# Mutating an antibody Fv against a bacterial UPF0175 protein

The target was a bacterial protein of the UPF0175 family, possibly just one domain of it. Its site was mostly helical, mixed charged and hydrophobic side chains, and included a short connecting loop.

Target sequence: MPLKKIELSFPSEVLEMLATTYQDNADVIKEAAVLELYREGKISSGKAAEMLGMDRFEFIKYAGKKGIPFIRITPEELEEEVRLLEKI

Starting Fv: VH: QVQLVQSGAEVKKPGASVKLSCKASGFNISKNYISWVRQAPGQGLEWMGEILPHFDLDNYAQKFQGRVTITADTSTSTAYMELSSLRSEDTAVYYCARRQLREGFRPPDELDKNRFSWGQGTLVTVSS VL: DIQMTQSPSSLSASVGDKVTITCHASQGISNELAWYQQKPGKAPKPLIYAASNLESGVPSRFSGGGSGADYTLTISSLQPEDFATYYCQQYYISPRTFGQGTKVEIK

Co-folded model of the target and the binder:
Amino acid sequence: MPLKKIELSFPSEVLEMLATTYQDNADVIKEAAVLELYREGKISSGKAAEMLGMDRFEFIKYAGKKGIPFIRITPEELEEEVRLLEKI
Amino acid sequence: QVQLVQSGAEVKKPGASVKLSCKASGFNISKNYISWVRQAPGQGLEWMGEILPHFDLDNYAQKFQGRVTITADTSTSTAYMELSSLRSEDTAVYYCARRQLREGFRPPDELDKNRFSWGQGTLVTVSS
Amino acid sequence: DIQMTQSPSSLSASVGDKVTITCHASQGISNELAWYQQKPGKAPKPLIYAASNLESGVPSRFSGGGSGADYTLTISSLQPEDFATYYCQQYYISPRTFGQGTKVEIK
Repeated sequence: MPLKKIELSFPSEVLEMLATTYQDNADVIKEAAVLELYREGKISSGKAAEMLGMDRFEFIKYAGKKGIPFIRITPEELEEEVRLLEKI
Repeated sequence: QVQLVQSGAEVKKPGASVKLSCKASGFNISKNYISWVRQAPGQGLEWMGEILPHFDLDNYAQKFQGRVTITADTSTSTAYMELSSLRSEDTAVYYCARRQLREGFRPPDELDKNRFSWGQGTLVTVSS
Repeated sequence: DIQMTQSPSSLSASVGDKVTITCHASQGISNELAWYQQKPGKAPKPLIYAASNLESGVPSRFSGGGSGADYTLTISSLQPEDFATYYCQQYYISPRTFGQGTKVEIK
């Protein structure tokens, strides 16, 4: 998938709150975008993990800590999500 | 150049705790899995646990749950492993190891040439 | 937990031989498989990641293969410095378990 660049401007105070380095700021912004796509149901947990370079189970755990439940929640899917989280 | 340098050998009595350090250079420890693996004399490798500091994630092998704590101080580029309630069977060489995250949507030329890197190991001897 | 079983546990070979070591996972691990070489008194040396990718600086006589639950490490022409113990590790799911090791000895 080809990468495309955009330029963004932020107040210096906002960048300082995001991360300690310029490269870390960019990574935090990218991560927030992936989390929001996942929250909105536009991408699966597997796709989100791939985009961040994370293991899928680690991404599910991370997203859960951010208040984003595993998508497509039925009673069966909820039990599966709990089982995955306990395994993590 | 990626390097992991571990603290020196320890001699402990049963029931004590040990805290080992792993100083990283040449990479950002916050966005790498930092794991601890041990090897008892004449035995194979045993995975103990890991931390992924940036995402505030950790995992432990069930055998060590409740006895091991893995932490990282990103400001000093150092990971730690503390093992409590030591027994004679905890005598082993303890390694820290790094696993680089997959590329995701990062350009390939931003990735380290090596996916895995290991420290030199720290001998912990538990004897009465 | 995913159990990793290596075969053989040990083998004897001569310089120049082709050596194949297998690693069986108790379930599929989607190529999240590493190989390590370890000599006595030394830390494990990474050889292969993602089942088939050579780590930087590893000689091309080493190759990895397999998929699903079954993986191989091949040394195409064994050299004197290759006598060591070899371990596989799955890193698909925590805990990131190792095989029991395969000792490669001089015949």

The structures and outcomes here came from prediction rather than experiment, so treat any effect on binding as a plausible guess. Residues are numbered sequentially along each chain, not by an antibody scheme. Each mutant was compared with the parent sequence, meaning the best design up to that point.

## CDR-H2 and the light-chain edge

The first mutant was heavy L52F+F55Q. Heavy L52 had only grazed target M54, while heavy F55 had packed against target E31, M54 and Y62. It scored far below the parent sequence, and no reliable pose emerged. Either crowding or the loss of the ring could have been responsible.

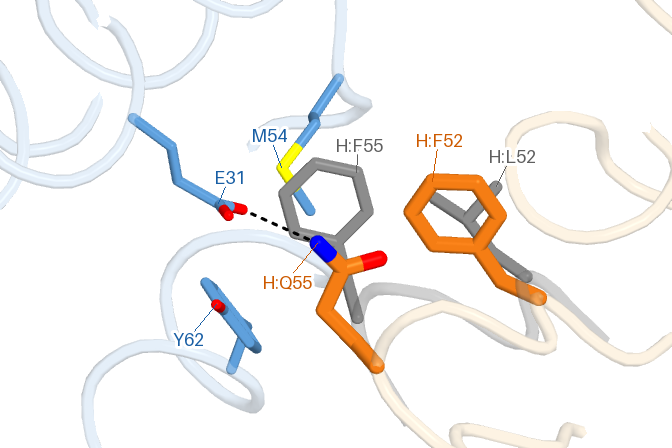
Heavy L52F+F55Q beside target E31, M54 and Y62, with old side chains gray, new ones orange and target residues blue. Here and below, any dashes link polar atoms that lie close in one sampled model; only those that persist from model to model count as bonds in the text.

Light Y91L replaced a tyrosine that just brushed target D55. The mutant scored about level with the parent sequence, which was kept. Leucine made the same faint contact, suggesting that the ring mattered little, although heavy Y33 lost its hydrogen bond to target D55 and light I93 its packing on target K87.

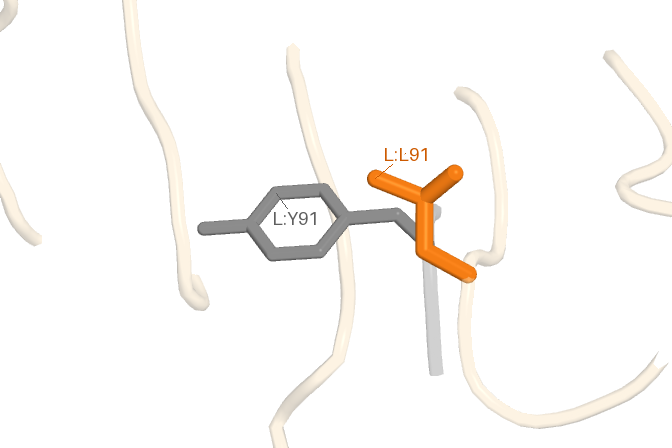
Light Y91L, with no target residue near enough to draw.

## The CDR-H2 and CDR-H3 tips

In heavy H54F+F105H, the histidine had hydrogen-bonded to target E31, and the phenylalanine had lain against target K30, V34 and M51. This pair scored far below the parent sequence and had no dependable pose. Phenylalanine cannot replace that hydrogen bond and histidine is less hydrophobic, so either change might have hurt.

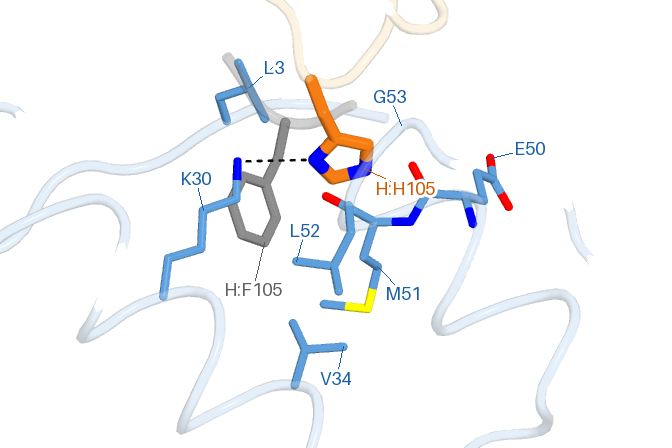
Heavy F105H among target K30, V34, M51 and their neighbors.

Heavy E103D+G104E changed a glutamate with no stable contact and a glycine that skimmed target E50 through G53. It scored above the parent sequence and replaced it. Heavy D103 now packed on target L52. Heavy E104 formed a salt bridge with target K47, packed on target E50 and M51, and made a backbone hydrogen bond to the latter. These gains presumably outweighed the like charge of target E50 and the contacts heavy R102 lost with target G53 and M54, but neither mutation was tested alone.

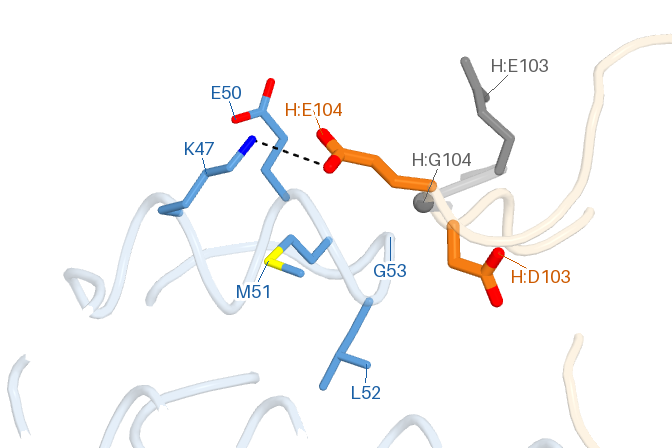
Heavy E103D+G104E beside target K47 and E50 through G53.

Heavy F55E put an acid in place of the ring resting on target E31, M54 and Y62. The result scored far below the parent sequence, with no trustworthy pose. A carboxylate probably suited neither the hydrophobic surface nor the neighboring target glutamate.

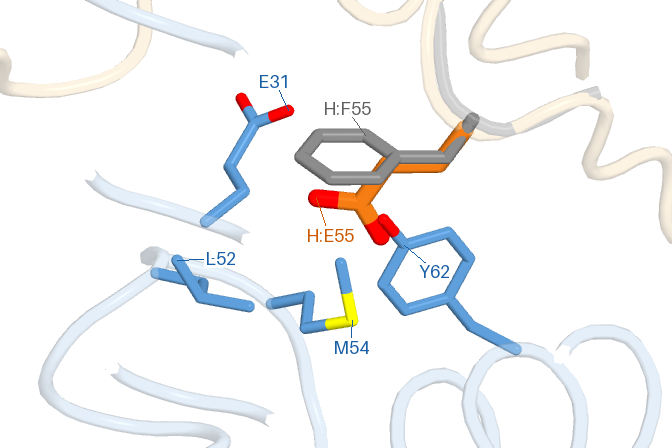
Heavy F55E laid onto the parent's pose, with target E31, L52, M54 and Y62.

## Around the rim

Heavy L111Y + light Y92H altered two residues with no steady hold on the target in this parent. Scoring above the parent sequence, the mutant was carried forward. Heavy Y111 still made no stable contact and light H92 only grazed target D55, so the contacts did not explain the gain.

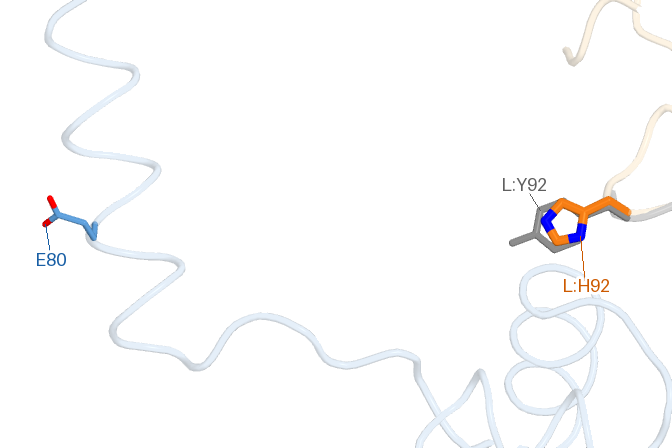
Light Y92H with target E80.

Next came heavy L101M+R102E, where the leucine had packed on target G53 and the arginine had brushed it. This one scored below the parent sequence. Heavy M101 only skimmed target L52, G53 and M54, while heavy E102 kept the faint contact. Looser packing or an added acid near an acidic surface may have been the cause.

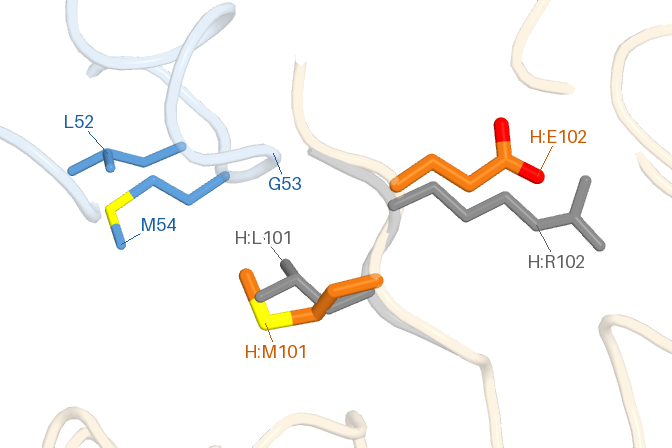
Heavy L101M+R102E beside target L52, G53 and M54.

Heavy D58W+R106A replaced an aspartate with a backbone hydrogen bond to target K61 and an arginine paired with target D27. The mutant also scored below the parent sequence. Tryptophan kept the backbone bond, but alanine merely grazed target L3. The missing salt bridge was a likely cost, though the tryptophan could have contributed.

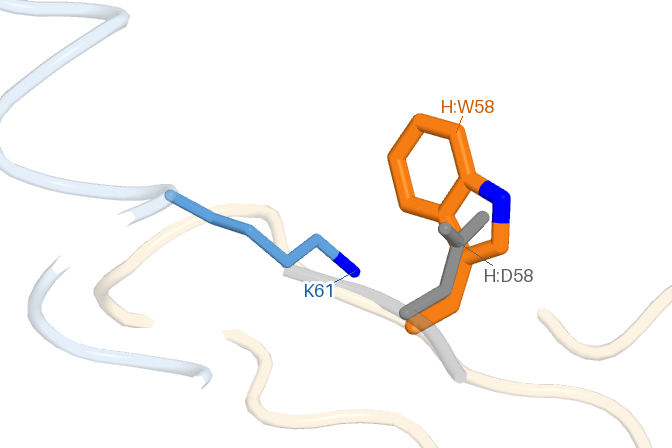
Heavy D58W beside target K61.

In heavy D56Q+D103L, the first aspartate had held target K65 through a salt bridge and a backbone hydrogen bond, and the second had packed on target L52. It scored far below the parent sequence. Heavy Q56 retained only the backbone bond, heavy L103 still packed on target L52, and heavy L57 gained contact with target M54. That pointed toward the lost charge pair without isolating it.

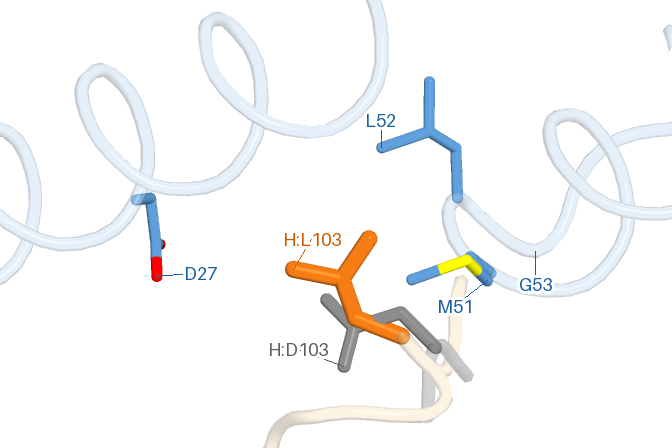
Heavy D103L near target D27, M51, L52 and G53.

## The hydrophobic patches and flanking charges

Heavy F105Y + light I93V added a hydroxyl to the ring on target K30, V34 and M51, and trimmed an isoleucine that brushed target D55 and F57. The pair scored below the parent sequence. Heavy Y105 left target K30 and V34, packing on target E50 and M51 and hydrogen-bonding to target K47. Heavy E104 lost its salt bridge and backbone bond, so the tyrosine may have displaced its neighbor. Light V93 grazed only target D55.

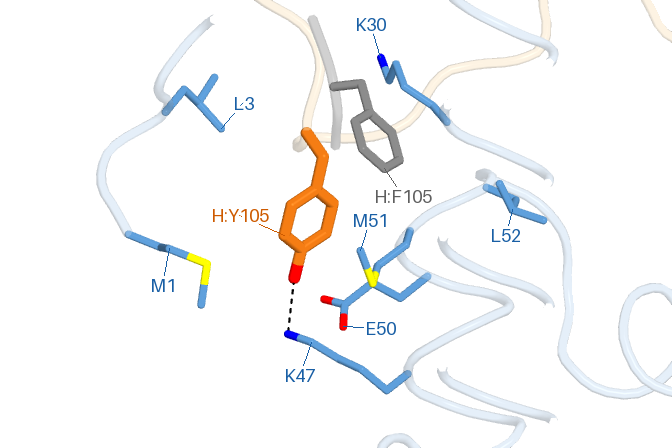
Heavy F105Y with nearby target residues, including K30, K47, E50 and M51.

Heavy K31P+D56N removed two charges: the lysine had paired with target D27 and E31, and the aspartate with target K65. This mutant scored far below the parent sequence and could not be placed reliably. Neither replacement can form a salt bridge, and proline may also have distorted CDR-H1.

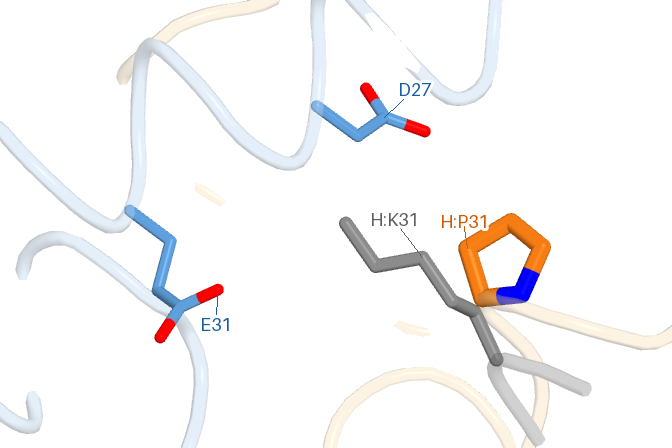
Heavy K31P beside target D27 and E31.

Heavy F55Q then appeared alone, again replacing the ring on target E31, M54 and Y62. It too scored far below the parent sequence. Glutamine hydrogen-bonded to target E31 and still touched target M54 and Y62, but that apparently could not substitute for a broad hydrophobic face, consistent with the glutamate result.

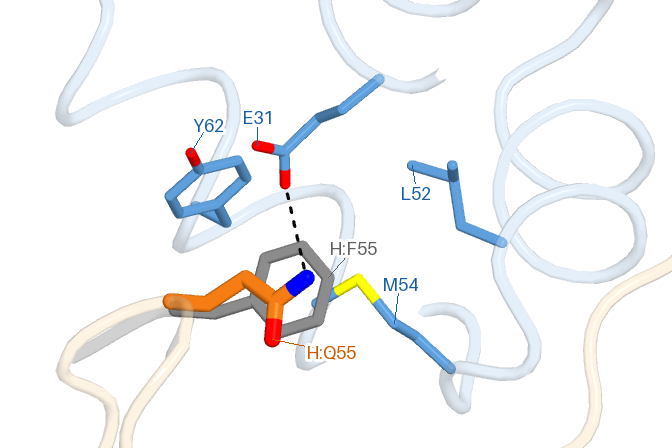
Heavy F55Q with target E31, L52, M54 and Y62.

## CDR-H3 along the target loop

Heavy L101R swapped out the leucine packed on target G53. It scored above the parent sequence and took its place. Arginine kept that packing and added a hydrogen bond to the backbone of target L52. Elsewhere, heavy K31 traded target E31 for D24, heavy L57 gained packing on target M54, and heavy N59 lost its bond to target E58. A long, positive hydrogen-bond donor plausibly suited the exposed backbone at this helix end.

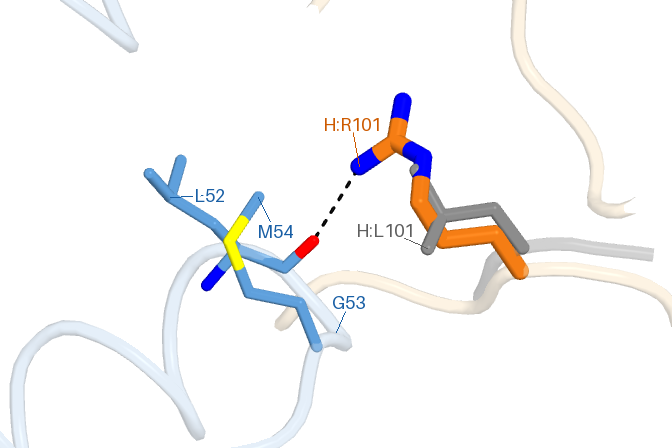
Heavy L101R beside target L52, G53 and M54.

Heavy R101Y + light I93V replaced that arginine, along with the isoleucine brushing target D55 and F57. The combination scored below the parent sequence. Tyrosine kept the backbone hydrogen bond but packed on target L52 instead of G53, and heavy E104 lost its salt bridge. The hydrogen bond alone therefore seemed insufficient, though the valine, again grazing only target D55, may have shared the blame.

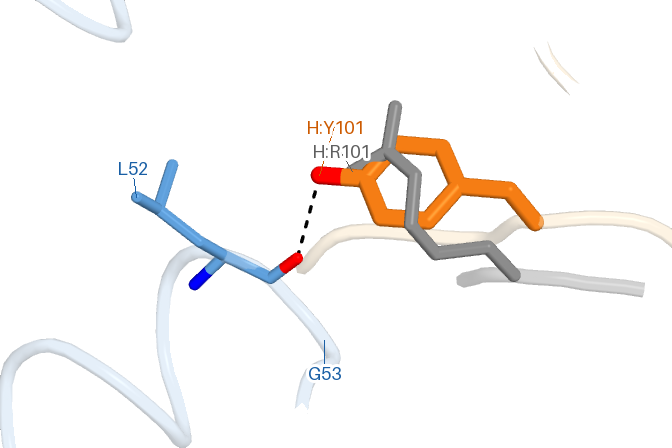
Heavy R101Y beside target L52 and G53.

Heavy H54N+E104Y changed the histidine bonded to target E31 and the glutamate that engaged target K47, E50 and M51. It scored below the parent sequence. Asparagine made no steady contact. Tyrosine kept the packing and hydrogen-bonded to target K47, but the salt bridge and backbone bond were gone, and heavy F105 slipped off target M51. Losses at both positions may have added up.

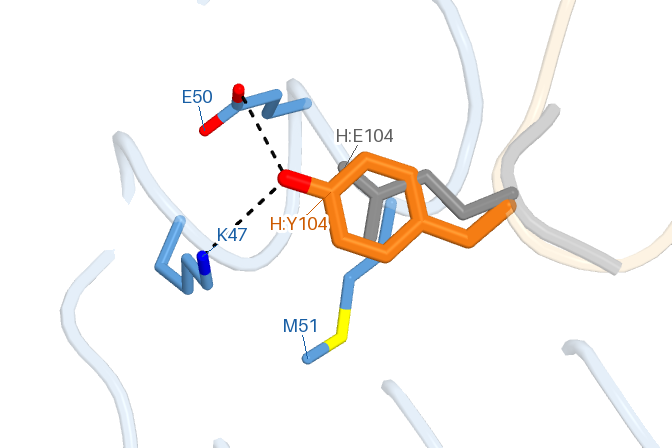
Heavy E104Y with target K47, E50 and M51.

## What this target wants from a binder

The best design carried heavy L101R+E103D+G104E+L111Y and light Y92H. It scored far above the starting Fv, with a confidently predicted interface.

Final Fv: VH: QVQLVQSGAEVKKPGASVKLSCKASGFNISKNYISWVRQAPGQGLEWMGEILPHFDLDNYAQKFQGRVTITADTSTSTAYMELSSLRSEDTAVYYCARRQRRDEFRPPDEYDKNRFSWGQGTLVTVSS VL: DIQMTQSPSSLSASVGDKVTITCHASQGISNELAWYQQKPGKAPKPLIYAASNLESGVPSRFSGGGSGADYTLTISSLQPEDFATYYCQQYHISPRTFGQGTKVEIK

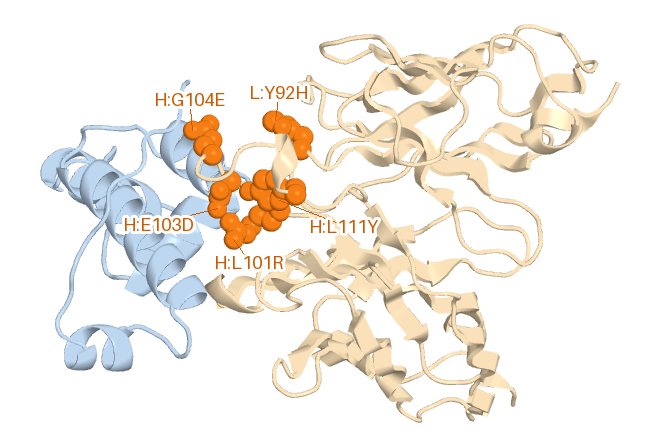
The final complex, with the target pale blue, the binder pale orange and side chains that differ from the start as orange spheres.

The predictions favored two phenylalanine anchors: heavy F55 on target E31, M54 and Y62, and heavy F105 on target K30, V34 and M51. Along the target loop, they favored arginine at heavy 101. The clearest evidence concerned heavy 55 and 101, where single mutations isolated the effects.

Around these, the favored design matched charges, with heavy K31 facing target D24 and D27, heavy D56 facing target K65, and heavy E104 facing target K47. Heavy H54 supplied a hydrogen bond to target E31. Support for these came from paired mutations and was less direct. Heavy Y33 and L57 and light R96 also engaged the area around target E58, but were never varied.

The predictions argued most strongly against polar or acidic replacements at heavy 55. More tentatively, they disfavored polar rings at heavy 105 and neutralizing the salt-bridging residues, even when the replacement offered a new hydrogen bond.